User: The target is a DUF995 domain-containing protein from Phyllobacteriaceae, possibly just one domain of it.

Target sequence: MKTSYTNQETSGHGRFHGWFRGVSCILAGLVLSSGQVWATEQTVVPQNARVMTGVELYTLYRDKSWRWADGAGLMQDDGRTFKAVAGSGASTTWAEGRWIVTDSGKLCFKAAWHTQAGTFPDKTCFSHKTHDGTVYQKKEPSGDWYVFKNAEPTDDDEFNKLVREDLVSAELEAMQDPPQDKHVQ

Starting minibinder: QDDDLRVSLDLEYMDDDDEDEYLVYFDVEYGGERYLYILELSEEQFESVDENKDNPEEVFLEYKKYLR

Predicted starting complex, target first:
Amino acid sequence: MKTSYTNQETSGHGRFHGWFRGVSCILAGLVLSSGQVWATEQTVVPQNARVMTGVELYTLYRDKSWRWADGAGLMQDDGRTFKAVAGSGASTTWAEGRWIVTDSGKLCFKAAWHTQAGTFPDKTCFSHKTHDGTVYQKKEPSGDWYVFKNAEPTDDDEFNKLVREDLVSAELEAMQDPPQDKHVQ
Amino acid sequence: QDDDLRVSLDLEYMDDDDEDEYLVYFDVEYGGERYLYILELSEEQFESVDENKDNPEEVFLEYKKYLR
């Protein structure tokens, strides 16, 4: 007697249930990990460094674009809206959602990422501590701590990638409403 | 009644693997100054705030005892 056993069921792909997660993680990690790419030396956060408050983070990030290697994210004050674009040409991705700050020292982006492979929800968080005017940052959950902003500003500060300028909205609008006329007849 | 108290509130929900986080942001204008408050809520408090969000000044005054 042969047990007929249907391997067409999604159970055979159960461990790949996160294919969208895999794509989102790769894209989100590349887009939002730009701050970690340049931190090659181990940073020691002082033991008495203080967790930054949500209000301190709000003030630090509001109405700024955070530049990364091939894109930017915008943290709008109005509605705490997060908007982002990344990549170039046909591989360009874009996102909309919210940015969140907490009294546990976190900045989080909770957004839907639009890619050629589909739309994927993502939440990416960064933790912050401060000591003597220096701000330390870590990408959650497993990134290394690095100096985000030195007390004495330097040209290498990741903080310099935060600019009080909208680097996102024009390209995002073009992505959402491409210049195609539906009246071809 | 506070003639120059203006409040807007905003609710945020973060789904975590271990525990959900429910947040309210109060953007408070009083005396020509802007104050931002952030408070973590229980699920029940979050639902109550959501049900009463058309009255943000009243919600703020109820919750301000929990603010830092």

What is the site like?

Model: The target offers a helical patch at Gly54, Val55 and Tyr58, beside strands carrying Ile100 and Cys108. Around them lie Arg80, Arg98, several lysines, and a loop bearing Asp103. The binder meets this surface mainly with three strands. None of these binders has been made or tested, so all structures and binding effects are predictions.

User: Suppose the binder carried D16L and D54E. Would it become a poorer binder?

Model: No, it is predicted to be about as good as before. In a binder loop, Asp16 grazes the target's Lys123, whereas leucine rests against Lys106 in a shifted pose. Position 54 has no lasting contact either way. The starting design remains the running best.

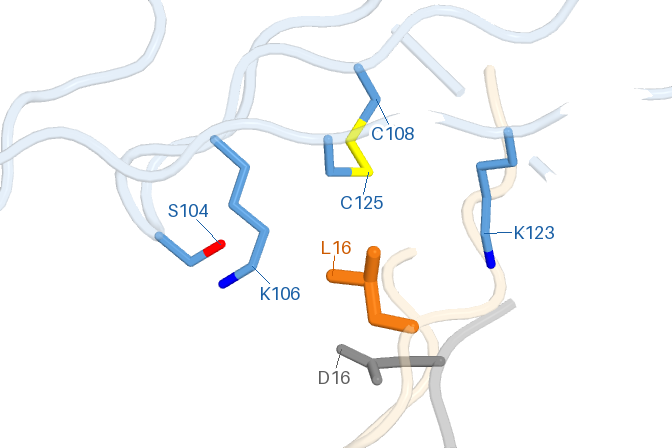
D16L near the target's Lys106 and Lys123, with the old binder laid onto the new pose, the old side chain gray, the new one orange and target residues blue. Throughout, dashed lines are the polar contacts of just the one model drawn; the text follows the consensus of the predictions, so the two can differ.

User: True or false: Y25F with S48D would boost affinity.

Model: False; predicted affinity goes down. Tyr25, on the binder's second strand, leans on the target's Arg80 and hydrogen-bonds to the Val101 backbone. Phenylalanine touches Arg80 and Ile100 but lacks the hydroxyl for that bond. Helix position 48 stays clear of the target, but neither mutation is isolated, so the cause is uncertain. Both are dropped.

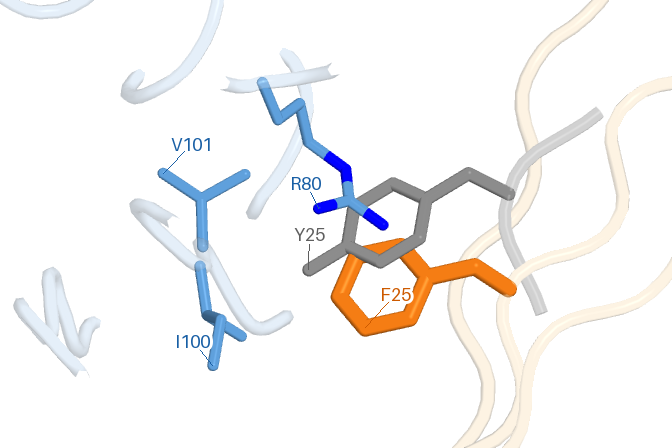
Y25F with the target's Arg80, Ile100 and Val101.

User: Is binding enhanced by the variant with D15E, D16L, E19G and L23V?

Model: Yes, enhanced in the prediction. Glu15 keeps the backbone hydrogen bond to the target's Lys123, and Leu16 lies against Lys106 and Lys123. Position 19 makes no lasting contact, and 23 only brushes the target. The binder's Asp18 gains a salt bridge to Lys106, and its Glu21 gains hydrogen bonds to Thr102 and Ser104. The loop may sit better as a whole, though no single mutation can be credited. This becomes the running best.

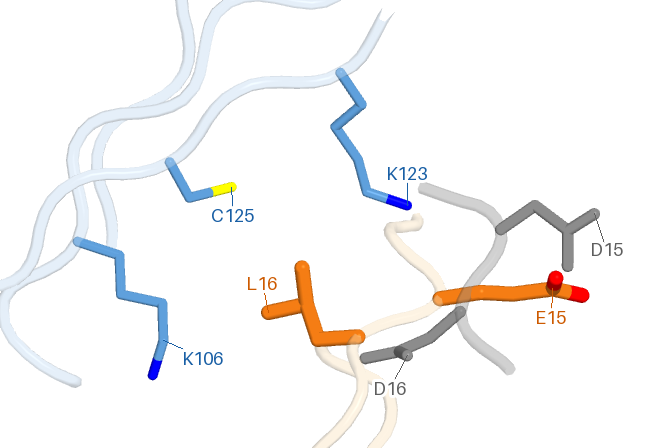
D16L and D15E with the target's Lys106, Lys123 and Cys125.

User: In what direction, if any, would M14L move binding?

Model: Upward, by prediction. Met14, on the binder's first strand, covers the target's Ile100 and Cys108. Leucine does too, and also reaches Lys110. Its branched, less flexible side chain probably suits this nonpolar patch, even though the binder's Leu16 loses Lys123 and its Glu21 loses Thr102. M14L joins the running best.

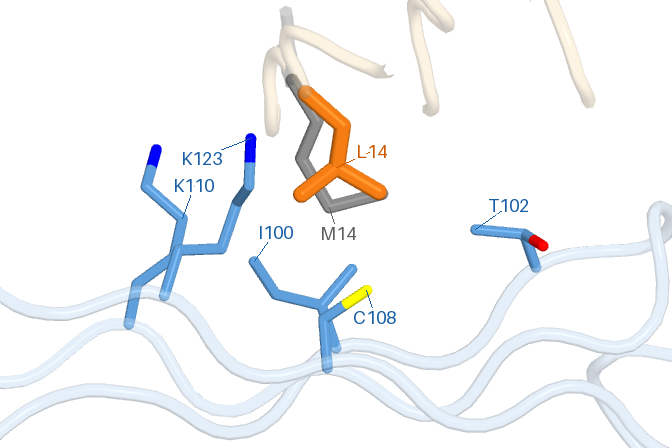
M14L with the target's Ile100, Cys108 and Lys110.

User: Would D17E hurt how this binder sticks?

Model: No, the prediction shows no real effect. The binder's loop residue Asp17 skims the target's Pro141, and the longer glutamate settles against it. That extra contact seems worth little, and the mutation is not kept.

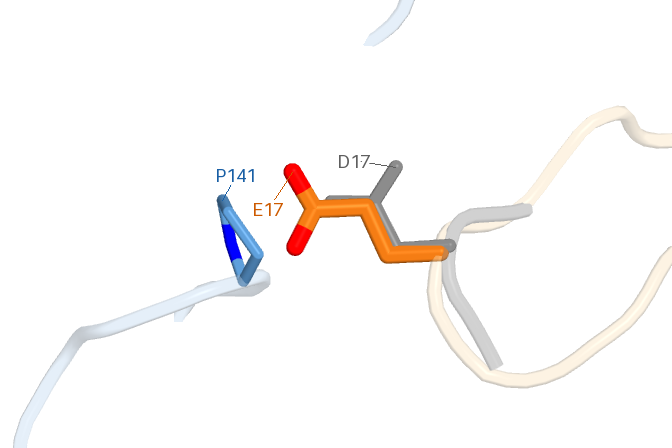
D17E beside the target's Pro141.

User: Is binding lower or higher after N55D?

Model: Neither; it is predicted to be essentially the same. This binder loop position has no stable target contact as either residue, so the new charge has no evident partner. The running best stands.

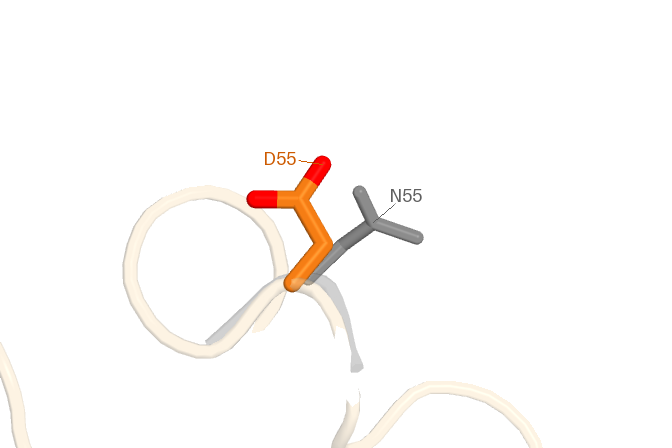
N55D, with no target residue close enough to draw.

User: Suppose Y25E were present. Would this be a poorer binder?

Model: Yes, a poorer one is predicted. Glutamate gives up tyrosine's hydrogen bond to the target's Val101 and forms a salt bridge with Arg80. Meanwhile the binder's Asp10 and Glu12 lose their bridges to that arginine, and its Arg34 comes near it. The new acid seems to compete for a partner already taken. Tyr25 stays.

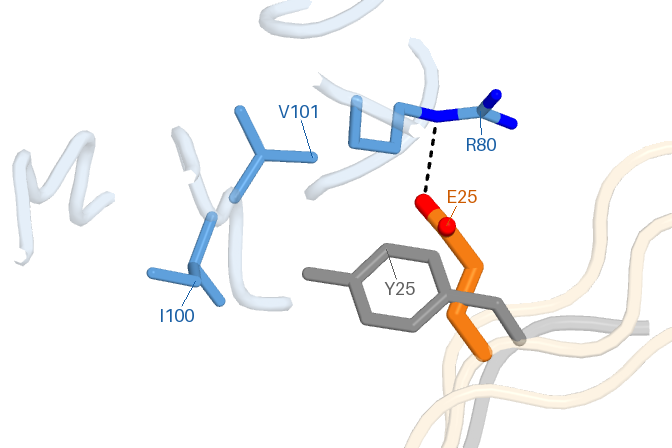
Y25E with the target's Arg80, Ile100 and Val101.

User: True or false: D17N would raise affinity.

Model: False; computed affinity stays level. Like aspartate, asparagine only grazes the target's Pro141, so the charge at binder position 17 appears dispensable. The running best is unchanged.

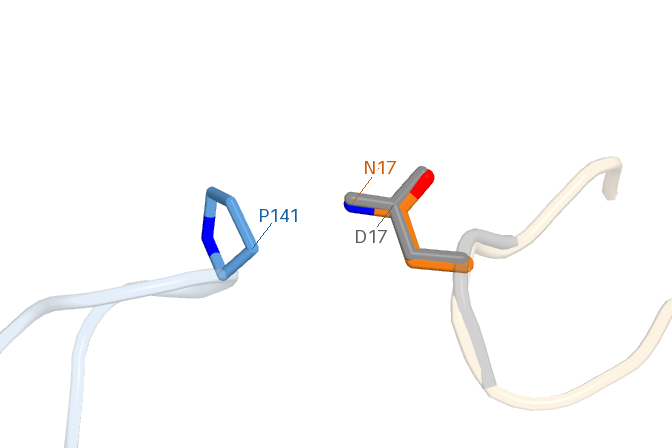
D17N beside the target's Pro141.

User: Is binding enhanced by the E12Y variant?

Model: No, it is predicted to be diminished. Glu12, on the binder's first strand, forms salt bridges with the target's Arg80 and Arg98 and rests on Ile100. Tyrosine keeps Ile100 and hydrogen-bonds to Arg98, but a neutral ring probably cannot replace the charge pairing. Glu12 stays.

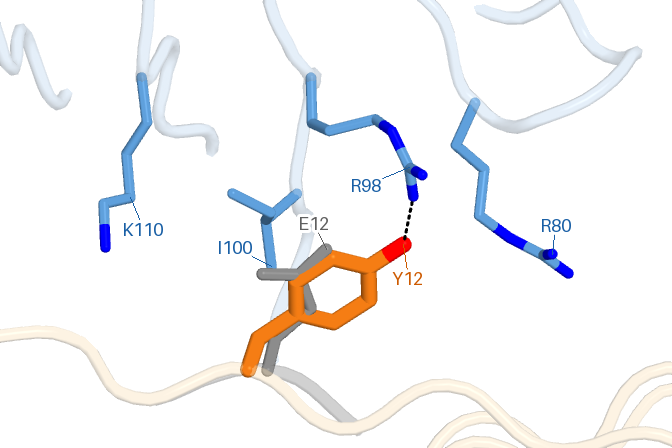
E12Y with the target's Arg80, Arg98 and Ile100.

User: Which way, if any, would V23P with L36M move binding?

Model: In the prediction it stays put. Proline, like valine, only brushes the target's Thr102. On the binder's third strand, methionine takes over leucine's contact with the target's Tyr58, suggesting that this ring accepts different nonpolar partners. Neither mutation is kept.

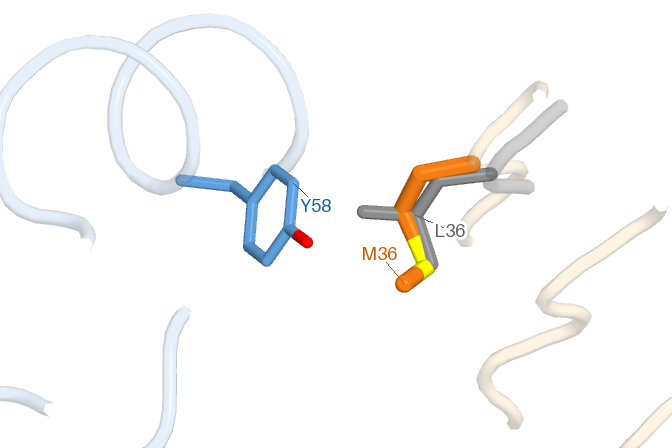
L36M beside the target's Tyr58.

User: Would I38S hurt binding?

Model: Yes, it's predicted to hurt badly. Ile38, on the binder's third strand, fits against Gly54 and Val55 of the target's helix, while serine hardly reaches them. Glycine has no side chain, so it leaves room for a bulky nonpolar neighbor, and a small polar one probably leaves a gap. Ile38 stays.

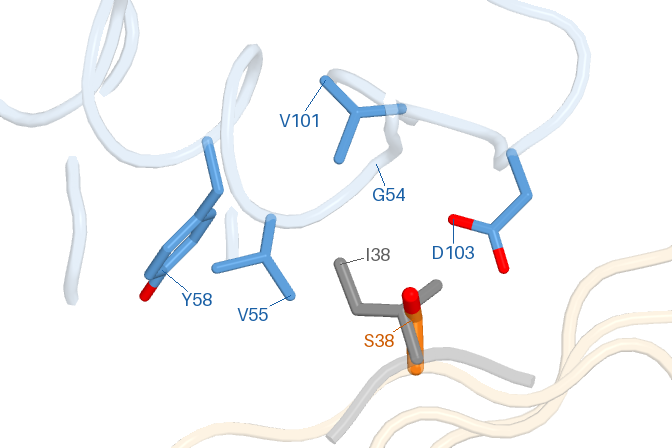
I38S with the target's Gly54, Val55 and Asp103.

User: Is binding lower or higher after D10E with E12M?

Model: Much lower, as predicted. Glu10 preserves aspartate's salt bridges to the target's Arg80 and Arg98, but Met12 retains only the Ile100 contact. The binder's Arg34 also loses its bridge to the target's Asp77. Given E12Y, removing the acid at 12 is the likelier cause, though D10E may contribute. Both are dropped.

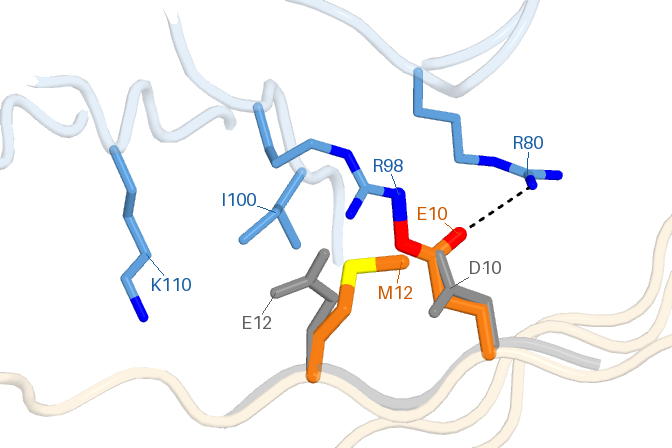
E12M and D10E with the target's Arg80, Arg98 and Ile100.

User: Suppose L36I and E40N were present. Would the binder be poorer?

Model: No, it is predicted to be better. Isoleucine keeps leucine's contact with the target's Tyr58. Further along the third strand, Glu40 has no lasting contact, whereas Asn40 nestles against the target's Asp103 and hydrogen-bonds to its backbone. A neutral amide plausibly approaches that acid more easily, although isoleucine's preference for strands could also help. The pair enters the running best.

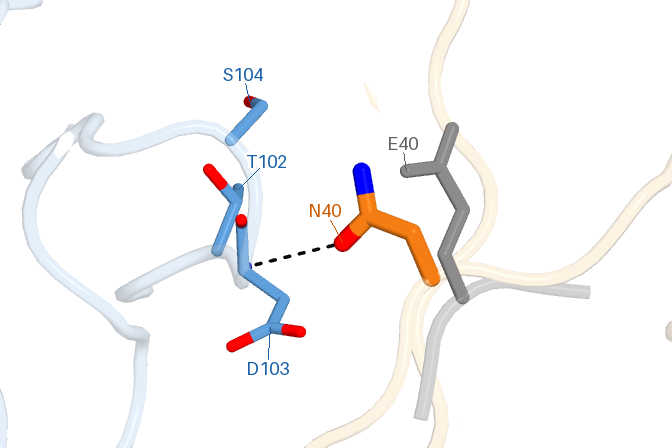
E40N with the target's Thr102, Asp103 and Ser104.

User: True or false: L14Q, L16Y, E21L and Y37A together would boost affinity.

Model: False; predicted affinity falls sharply. Polar Gln14 loses leucine's contact with the target's Cys108, which the larger Tyr16 now touches. Leu21 gives up glutamate's bonds to the target's Ser104 and Lys106, while position 37 still just skims Val55. The binder's Tyr13 also loses its backbone hydrogen bond to Lys110. Any of these losses could matter, and none of the mutations is kept.

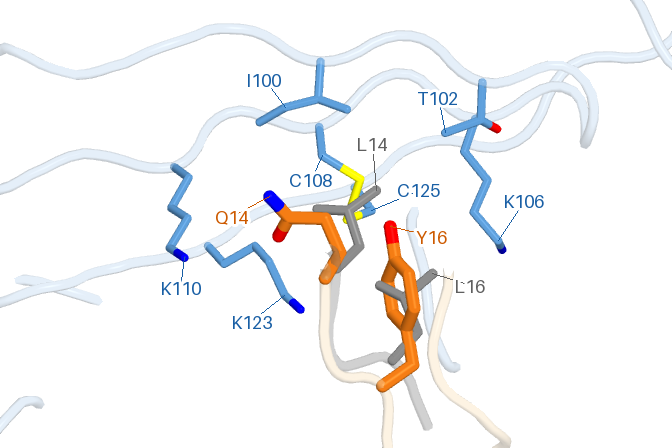
L14Q and L16Y with the target's Ile100, Lys106, Cys108 and Lys110.

User: Is binding enhanced by D18E, R34Q, I38K and N40Y together?

Model: No, it is predicted to be greatly diminished, and the variant has no reliable placement, so its contacts are unknown. In the running best, Asp18 pairs with the target's Lys106, Arg34 with Asp77, and Asn40 with Asp103, while Ile38 covers the helix. Putting a charge on that nonpolar patch is a plausible cause, but only an inference. The running best stands.

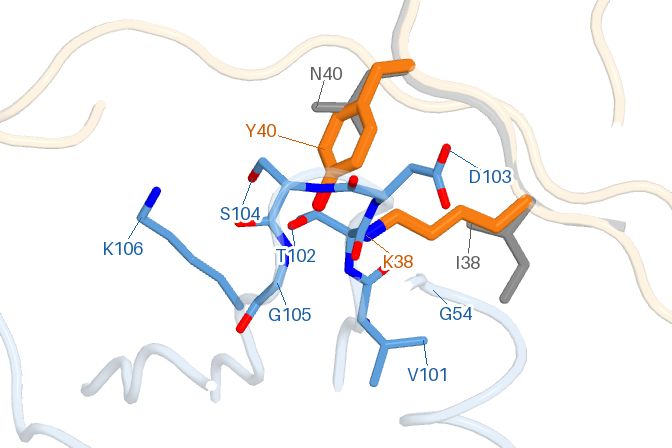
I38K and N40Y, with the variant laid onto the earlier design's pose, near the target's Gly54, Asp103 and Ser104.

User: In what direction would E12D, I36L, I38R and R68K move binding?

Model: Steeply downward, by prediction. Asp12 keeps the bridges to the target's Arg80 and Arg98 but loses Ile100, and Leu36 still meets Tyr58. Arg38 trades isoleucine's contacts with Val55 and Tyr58 for bonds to the Val101 backbone and Asp103, while Lys68 loses arginine's bridge to Asp103. The result fits a need for nonpolar bulk at 38, without isolating it. All are dropped.

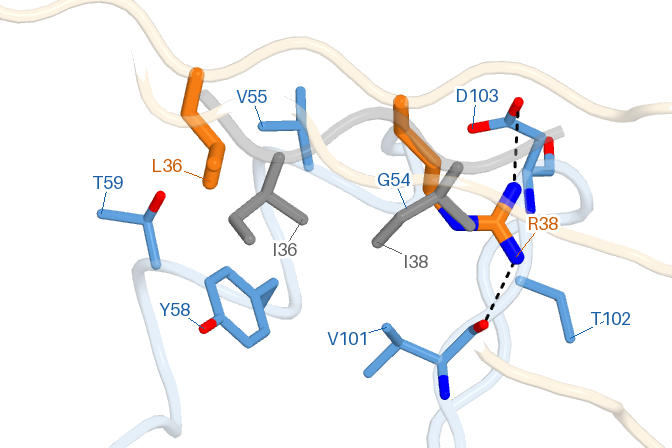
I38R and I36L with the target's Gly54, Val55, Tyr58 and Asp103.

User: Would G31K hurt how the binder sticks?

Model: No, likely no real effect on predicted binding. Neither glycine nor lysine engages the target from this binder loop. Gly31 stays.

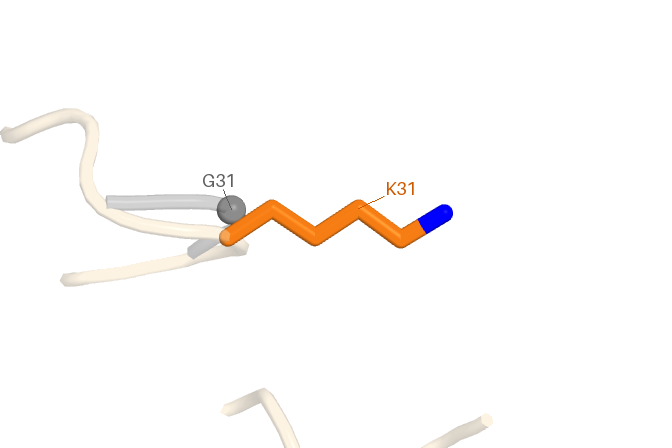
G31K, with the old binder laid onto the new pose and no target residue close enough to draw.

User: Is binding lower or higher after Y25L?

Model: Neither; the prediction is essentially the same. Leucine loses tyrosine's hydrogen bond to the target's Val101, keeps the Arg80 contact and adds Tyr58. The binder's Glu12 exchanges its Arg80 bridge for one to Lys110, while its Asp27 picks up Arg80. The hydroxyl thus seems dispensable, and its loss alone does not explain the Y25F and S48D result. Tyr25 stays.

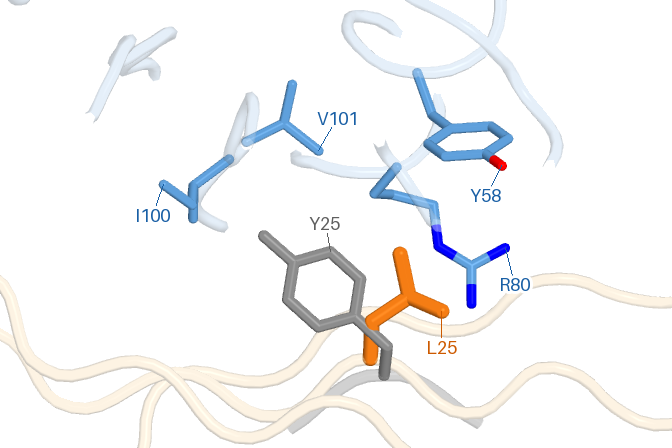
Y25L with the target's Tyr58, Arg80 and Val101.

User: Which design is best overall?

Model: The one carrying M14L, D15E, D16L, E19G, L23V, L36I and E40N. It is predicted to bind far better than the start, with a confidently modelled interface.

Its sequence: QDDDLRVSLDLEYLELDDGDEYVVYFDVEYGGERYIYILNLSEEQFESVDENKDNPEEVFLEYKKYLR

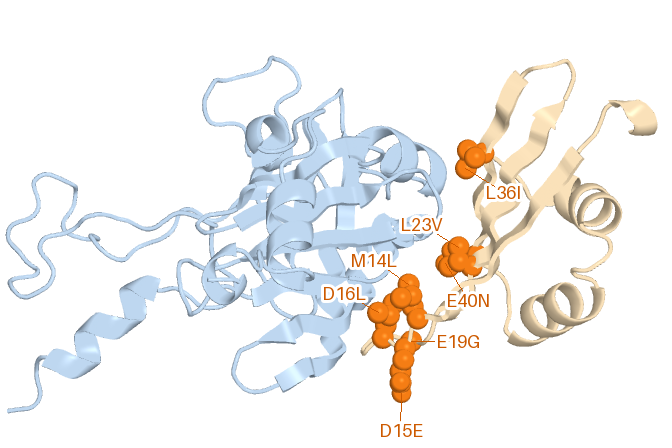
The whole final complex, with the target pale blue, the binder pale orange and side chains that differ from the start as orange spheres.

User: What does this target want from a binder?

Model: The predictions favor nonpolar side chains on two patches: leucine at binder position 14 over the target's Ile100 and Cys108, and isoleucine at 38 against Gly54 and Val55, with another nonpolar residue at 36 on Tyr58. They also favor glutamate at 12, which joins the binder's Asp10 in facing the target's Arg80 and Arg98. Position 25 takes tyrosine or leucine.

Around that core, the best design sets Leu16, Asp18 and Glu21 against the target's Lys106, and Asn40 and Arg68 against Asp103, though their separate contributions are unknown. Its backbone at 13 and 15 hydrogen-bonds to the target's Lys110 and Lys123.

The predictions argue against a small polar residue at 38, and probably a charged one, against removing the acid at 12, and against adding one at 25. The mutations tried at binder loop positions 17, 31 and 55 make little predicted difference.